# An antibody Fv against a bacterial MmcQ-like protein

Target, the MmcQ-like protein: MTKKKTLEHWREVCSAKPGSEEQTPFGPETLVYKVGGKMFALLGITPPLSMNLKCDPQEALIIRESFSDVTPGYHMNKKHWNTINLESDLDPELIYGWIEDSYDLVVKGLPKSTRQALERGENTED

Starting Fv: VH: EVQLVQSGAEVKKPGESLKISCKGSGYIPKSRLFGWVRQMPGKGLEWMGIIYLSDSDTRYSPSFQGQVTISADKSITTAYLQWSSLKASDTAMYYCARTVHIIAFFYWGQGTLVTVSS VL: DIVMTQTPLSSPVTLGQPASISCRSSQSLRAKGGLNYLSWLQQRPGQPPRLLIYDASYKASGVPDRFSGSGAGTDFTLKISRVEAEDVGVYYCMQTTQEPYTFGGGTKVEIK

Antibody residues are marked HC (heavy chain) or LC (light chain), and unmarked residues are the target's. Numbering is sequential along each chain. All structures and changes in binding came from computation, not experiment.

The site was mostly helical and rich in acids. HC Y27 and HC P29 lay against L94, HC R32 formed salt bridges with D101 and D104, and CDR-H3 gathered around E93, Y96 and G97. The light chain met K5, H9, E12 and V13, as well as Y96. Each design was compared with the best so far, called the working design, which was initially the starting Fv.

## LC L35V

LC L35V, in CDR-L1, ranked far worse. Leucine had rested against E12 and V13, whereas the valine design could not be placed reliably on the target. The shorter, β-branched side chain may have failed to reach that surface.

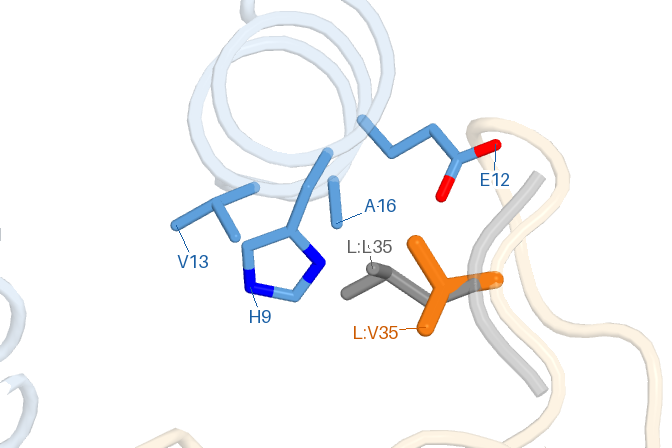
LC L35V is overlaid on the earlier pose near H9, E12, V13 and A16, with the old side chain gray, the new one orange and target residues blue. Each close-up shows one of several predicted models, with close polar atoms joined by dashes; some don't hold up in repeat predictions, and the text doesn't count them.

## LC Y58A

In CDR-L2, LC Y58A gave a much poorer predicted binder. Tyrosine had leaned on H9, and alanine left the binding mode uncertain. A methyl group probably could not replace the broad surface that a ring offered the histidine.

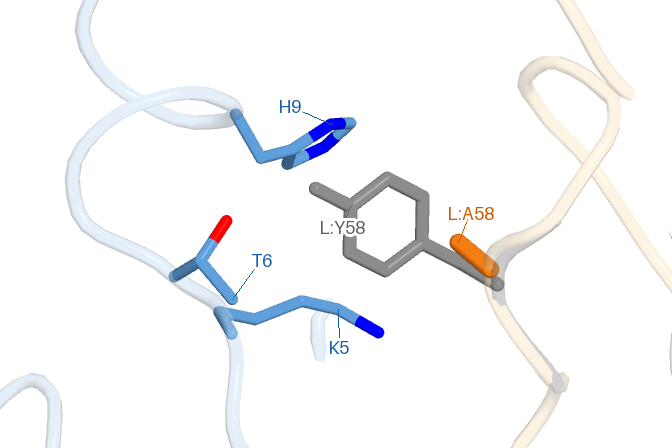
LC Y58A is laid onto the earlier pose beside K5, T6 and H9.

## HC R98Y and LC G34Y

Together, HC R98Y in CDR-H3 and LC G34Y in CDR-L1 ranked lower. The arginine had only grazed E93, and the glycine E12. No dependable structure emerged to show how either new ring was accommodated.

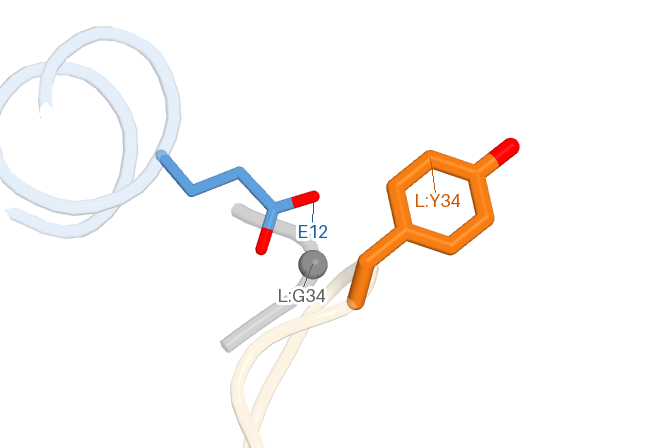
LC G34Y is shown with E12.

## LC K59Q

LC K59Q ranked better and was kept in the working design. This CDR-L2 lysine had brushed K3, while glutamine lightly touched M1, T2 and K3. Nearby, LC S57 gained a hydrogen bond to K3 and LC Y58 settled against it; farther off, HC H101 gained a hydrogen bond to E100. Removing a positive charge beside a target lysine plausibly let the loop sit closer.

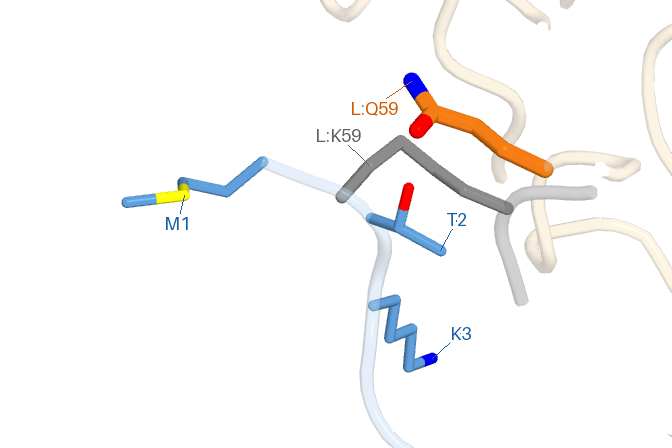
LC K59Q appears beside M1, T2 and K3.

## HC F106K and LC Y54W

The design carrying HC F106K and LC Y54W ranked far lower. HC F106, in CDR-H3, had covered E93 and Y96, while framework residue LC Y54 had contacted Y96 and hydrogen-bonded to K5. The new complex could not be modelled with confidence. Lysine put a charge in place of aromatic packing, and tryptophan lacked tyrosine's hydroxyl, so either could have been responsible.

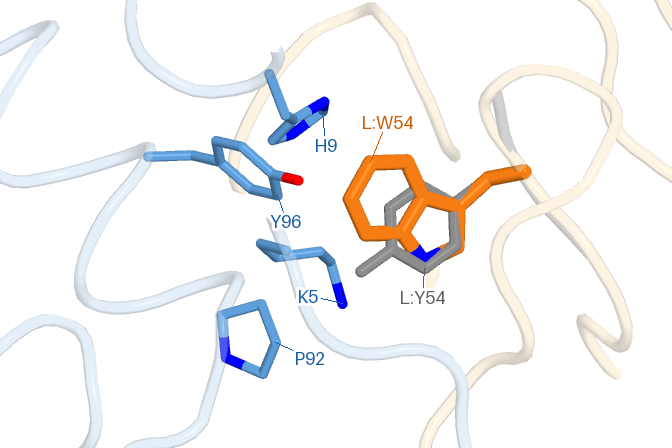
LC Y54W is overlaid on the earlier pose among K5, H9, P92 and Y96.

## LC S28A and LC G34A

Two CDR-L1 edits, LC S28A and LC G34A, together ranked worse. LC position 28 had no lasting target contact in either form. LC A34 pressed against E12, which glycine had only skimmed, and LC D55 no longer sat near that like charge. These apparent gains may have been outweighed by the loss of the hydrogen bond from HC H101 to E100.

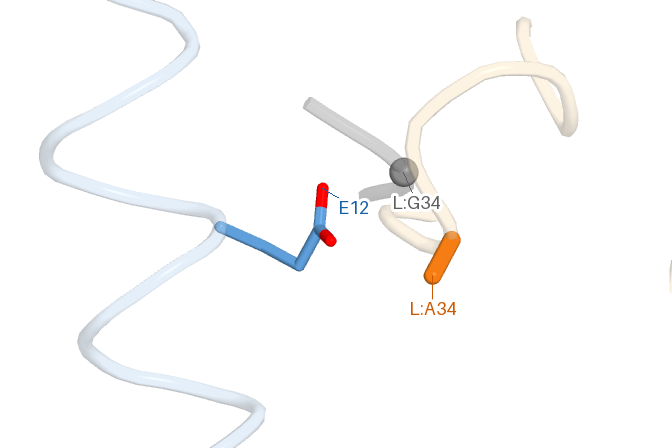
LC G34A is drawn with E12.

## HC H101S and LC T97L

Combining HC H101S in CDR-H3 with LC T97L in CDR-L3 produced a far poorer predicted binder. Serine kept a hydrogen bond to E100 but gave up histidine's contact with Y96. Leucine, replacing an unengaged threonine, met N123 through packing and a backbone hydrogen bond. Other contacts formed at V13 and Y96, while LC S57 released K3 and LC D65 released M1. This mixed exchange pointed to no single cause.

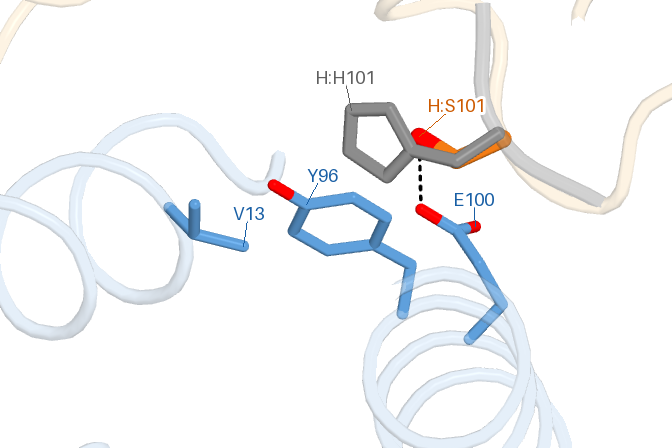
HC H101S is shown near V13, Y96 and E100.

## LC K32Y

With LC K32Y, the design ranked much worse. The CDR-L1 lysine had loosely touched E12, A16 and their neighbors. Tyrosine settled on A16, but the hydrogen bonds from LC D55 to H9 and from HC H101 to E100 disappeared. A flexible cation may have suited the surroundings of E12 better than a rigid ring.

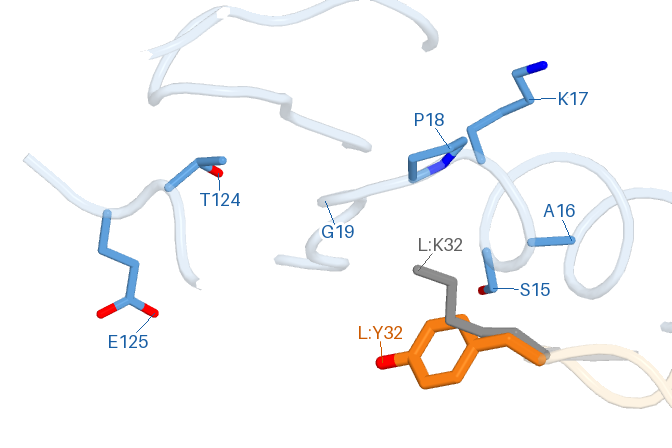
LC K32Y appears with S15 through G19, T124 and E125.

## HC I102K

HC I102K, in CDR-H3, left the ranking about level and was not kept. Isoleucine had made no persistent contact, and lysine only just reached D126, probably too loosely for the opposite charges to matter.

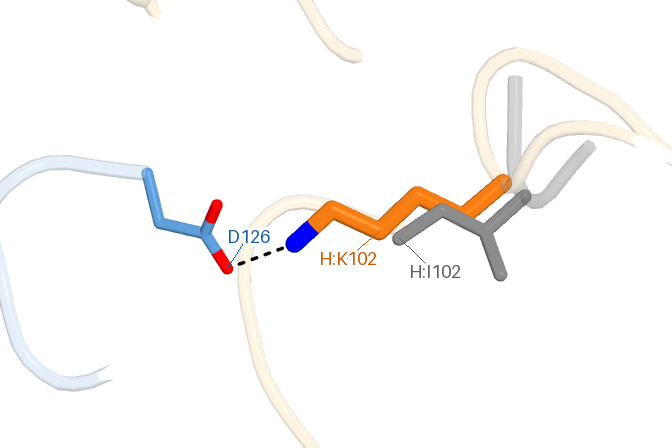
HC I102K is drawn with D126.

## HC R32I and HC T99G

HC R32I in CDR-H1, paired with HC T99G in CDR-H3, ranked far higher, and both edits entered the working design. Despite its salt bridges in the starting Fv, the arginine had by now no stable partner, whereas isoleucine lay against E93. Glycine, like threonine before it, merely grazed E93.

HC Y27 gained contacts with E59 and I63, and LC D65 hydrogen-bonded to T2, although HC H101 let go of Y96 and E100. A compact nonpolar side chain and a more flexible backbone may have let the loops reseat, but their separate contributions remained unknown.

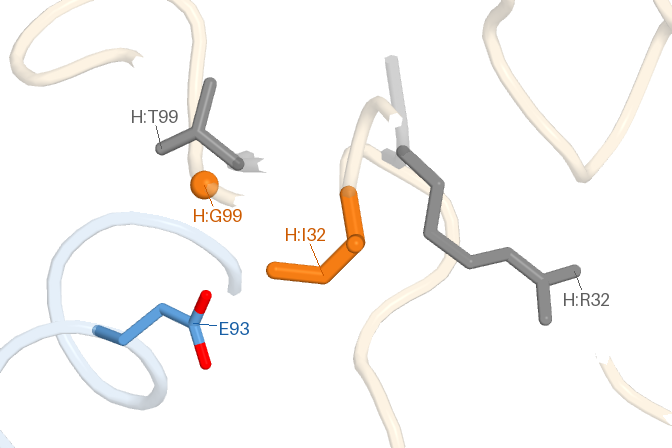
HC R32I and HC T99G are shown beside E93.

## HC I102D

HC I102D ranked about the same and was set aside. Isoleucine now lightly touched V13 and E100, while aspartate made no regular contact. Hydrogen bonds from LC K32 to the S20 backbone and from LC D65 to T2 were lost at no evident cost. Tolerance of either charge suggested that HC position 102 contributed little.

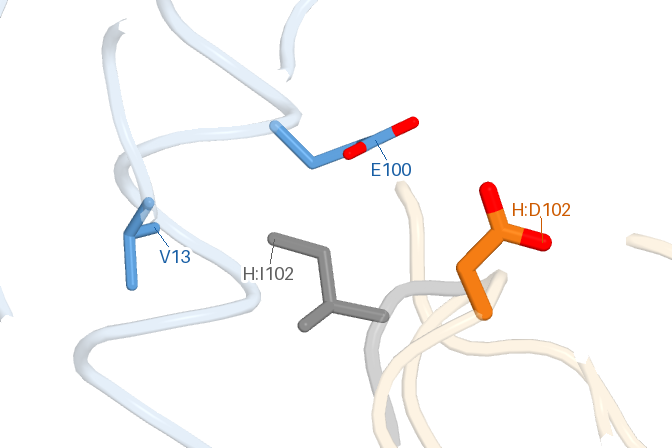
HC I102D appears near V13 and E100.

## LC G33N

The LC G33N design was a much poorer predicted binder. Glycine had skimmed E12 and S15, and asparagine yielded no trustworthy placement of the Fv. This part of CDR-L1 may have needed glycine's small size or backbone freedom.

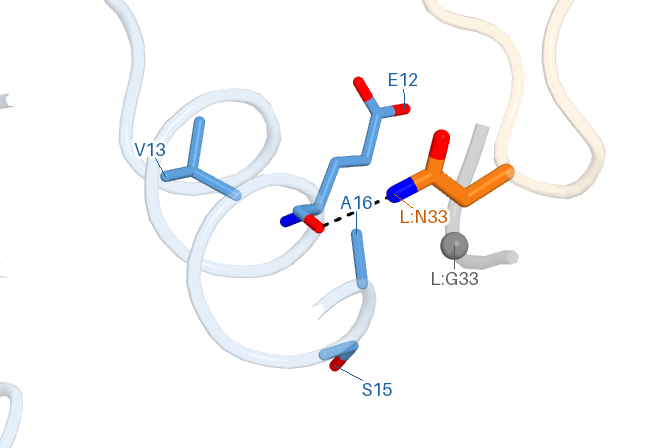
LC G33N is drawn with E12, V13, S15 and A16.

## HC S31N

HC S31N, in CDR-H1, ranked far lower. Serine had rested on E100 and hydrogen-bonded to D101, including its backbone. Asparagine kept the E100 contact and bonded to D104, but retained only part of the D101 network. HC P29 also lost W98, although HC I102 gained E100. The longer amide probably fitted poorly where a short hydroxyl had served.

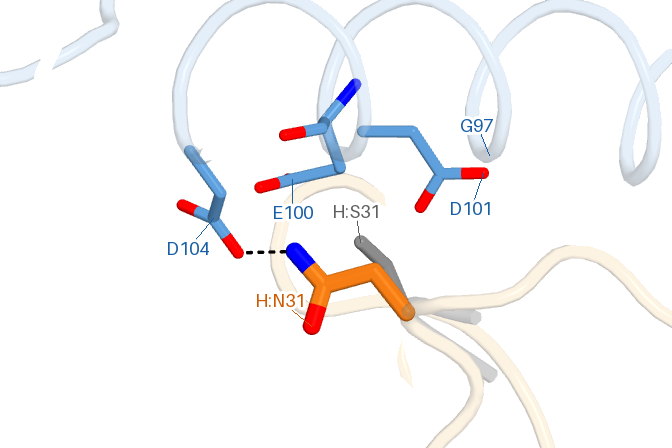
HC S31N is shown among G97, E100, D101 and D104.

## HC S31T

At the same position, HC S31T made little difference to the ranking, so serine stayed. Threonine preserved the side-chain hydrogen bond to D101, traded a bond to the D101 backbone for one to that of G97, and lay against E100, D101 and D104. HC I102 again gained E100. Set beside asparagine, this suggested that the hydroxyl was the useful feature.

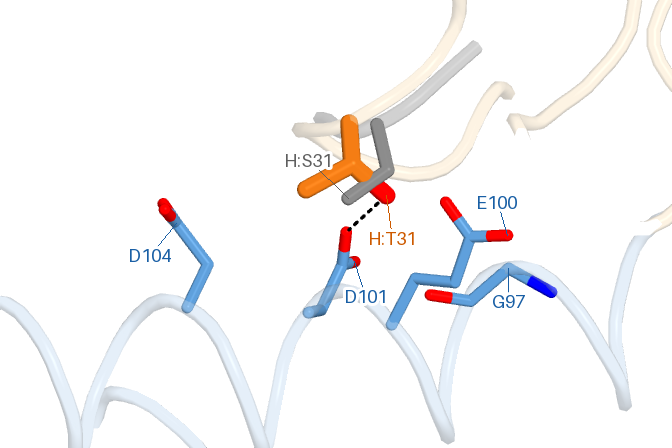
HC S31T is shown among G97, E100, D101 and D104.

## HC R98I and LC Y58P

HC R98I with LC Y58P ranked much worse. In the working design, the arginine formed a salt bridge with E93, and the tyrosine spanned K3, K5 and H9. The edited Fv had no well-defined position on the target. Loss of the charge, loss of the ring or proline's constraint on CDR-L2 could each have contributed.

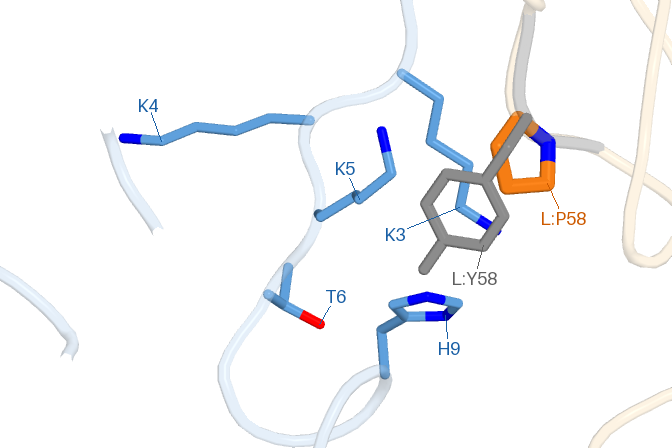
LC Y58P is laid onto the earlier pose near K3 through T6 and H9.

## HC R98Y

On its own, HC R98Y ranked lower. Tyrosine found no stable contact to replace the salt bridge with E93. HC I32 also lost E93, HC Y107 switched its hydrogen bond from D91 to E93, and LC D65 lost its bond to T2. The positive charge appeared to help organize this acidic patch.

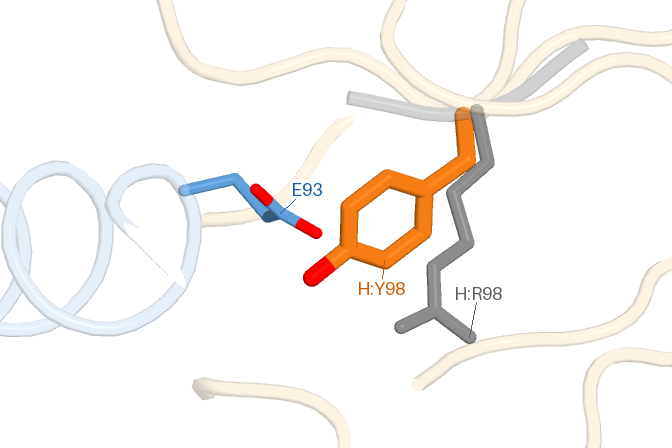
HC R98Y is drawn with E93.

## LC A31V

LC A31V, in CDR-L1, gave a better predicted binder and was kept. Like alanine, valine only brushed A16, so the benefit was probably indirect. New hydrogen bonds involving backbone atoms joined LC K32 to S15, HC S31 to G97 and HC H101 to E100, and LC D55 was no longer close to E12. In exchange, HC S31 lost its bond to the D101 backbone and HC F106 left Y96.

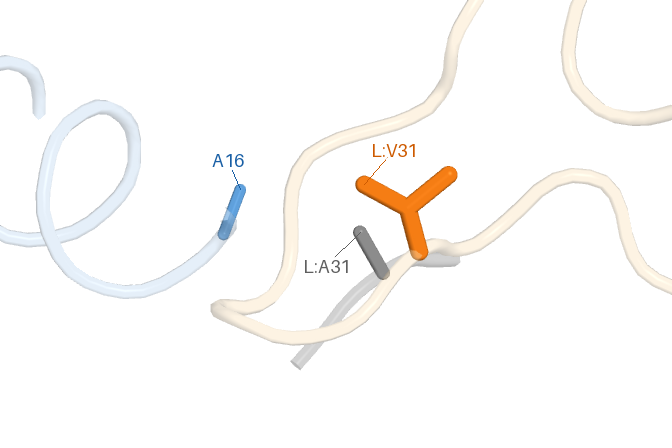
LC A31V appears beside A16.

## The design with HC R32I, HC T99G, LC A31V and LC K59Q

The best design overall carried these four edits, ranked far above the starting Fv and had a confidently predicted interface.

Its sequence was: VH: EVQLVQSGAEVKKPGESLKISCKGSGYIPKSILFGWVRQMPGKGLEWMGIIYLSDSDTRYSPSFQGQVTISADKSITTAYLQWSSLKASDTAMYYCARGVHIIAFFYWGQGTLVTVSS VL: DIVMTQTPLSSPVTLGQPASISCRSSQSLRVKGGLNYLSWLQQRPGQPPRLLIYDASYQASGVPDRFSGSGAGTDFTLKISRVEAEDVGVYYCMQTTQEPYTFGGGTKVEIK

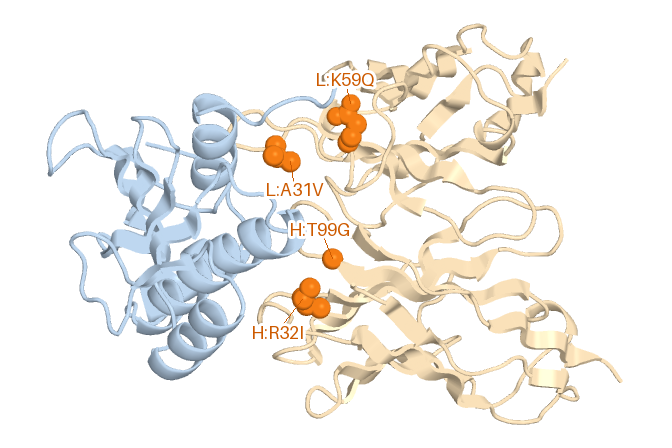
The whole final complex is shown with the target pale blue, the Fv pale orange and the side chains that differ from the start as orange spheres.

## What the target asked of a binder

The predictions favored aromatic and aliphatic side chains across the helices: HC Y27 and HC P29 around L94 and W98, HC V100, HC I103 and LC Y54 around Y96, and HC F106 on P92 and E93. Single edits supported a long nonpolar side chain at LC 35 and a ring at LC 58. The acidic surface was best met by arginine at HC 98 and a small hydroxyl at HC 31, with HC I32 and HC G99 favored as a pair. Beside K3, neutral glutamine was preferred to lysine at LC 59, and near A16, valine to alanine at LC 31.

HC 102 accepted either charge, but the predictions argued against shortening LC L35, stripping the ring from LC Y58, placing tyrosine at HC 98 or LC 32, and putting asparagine in place of HC S31 or LC G33.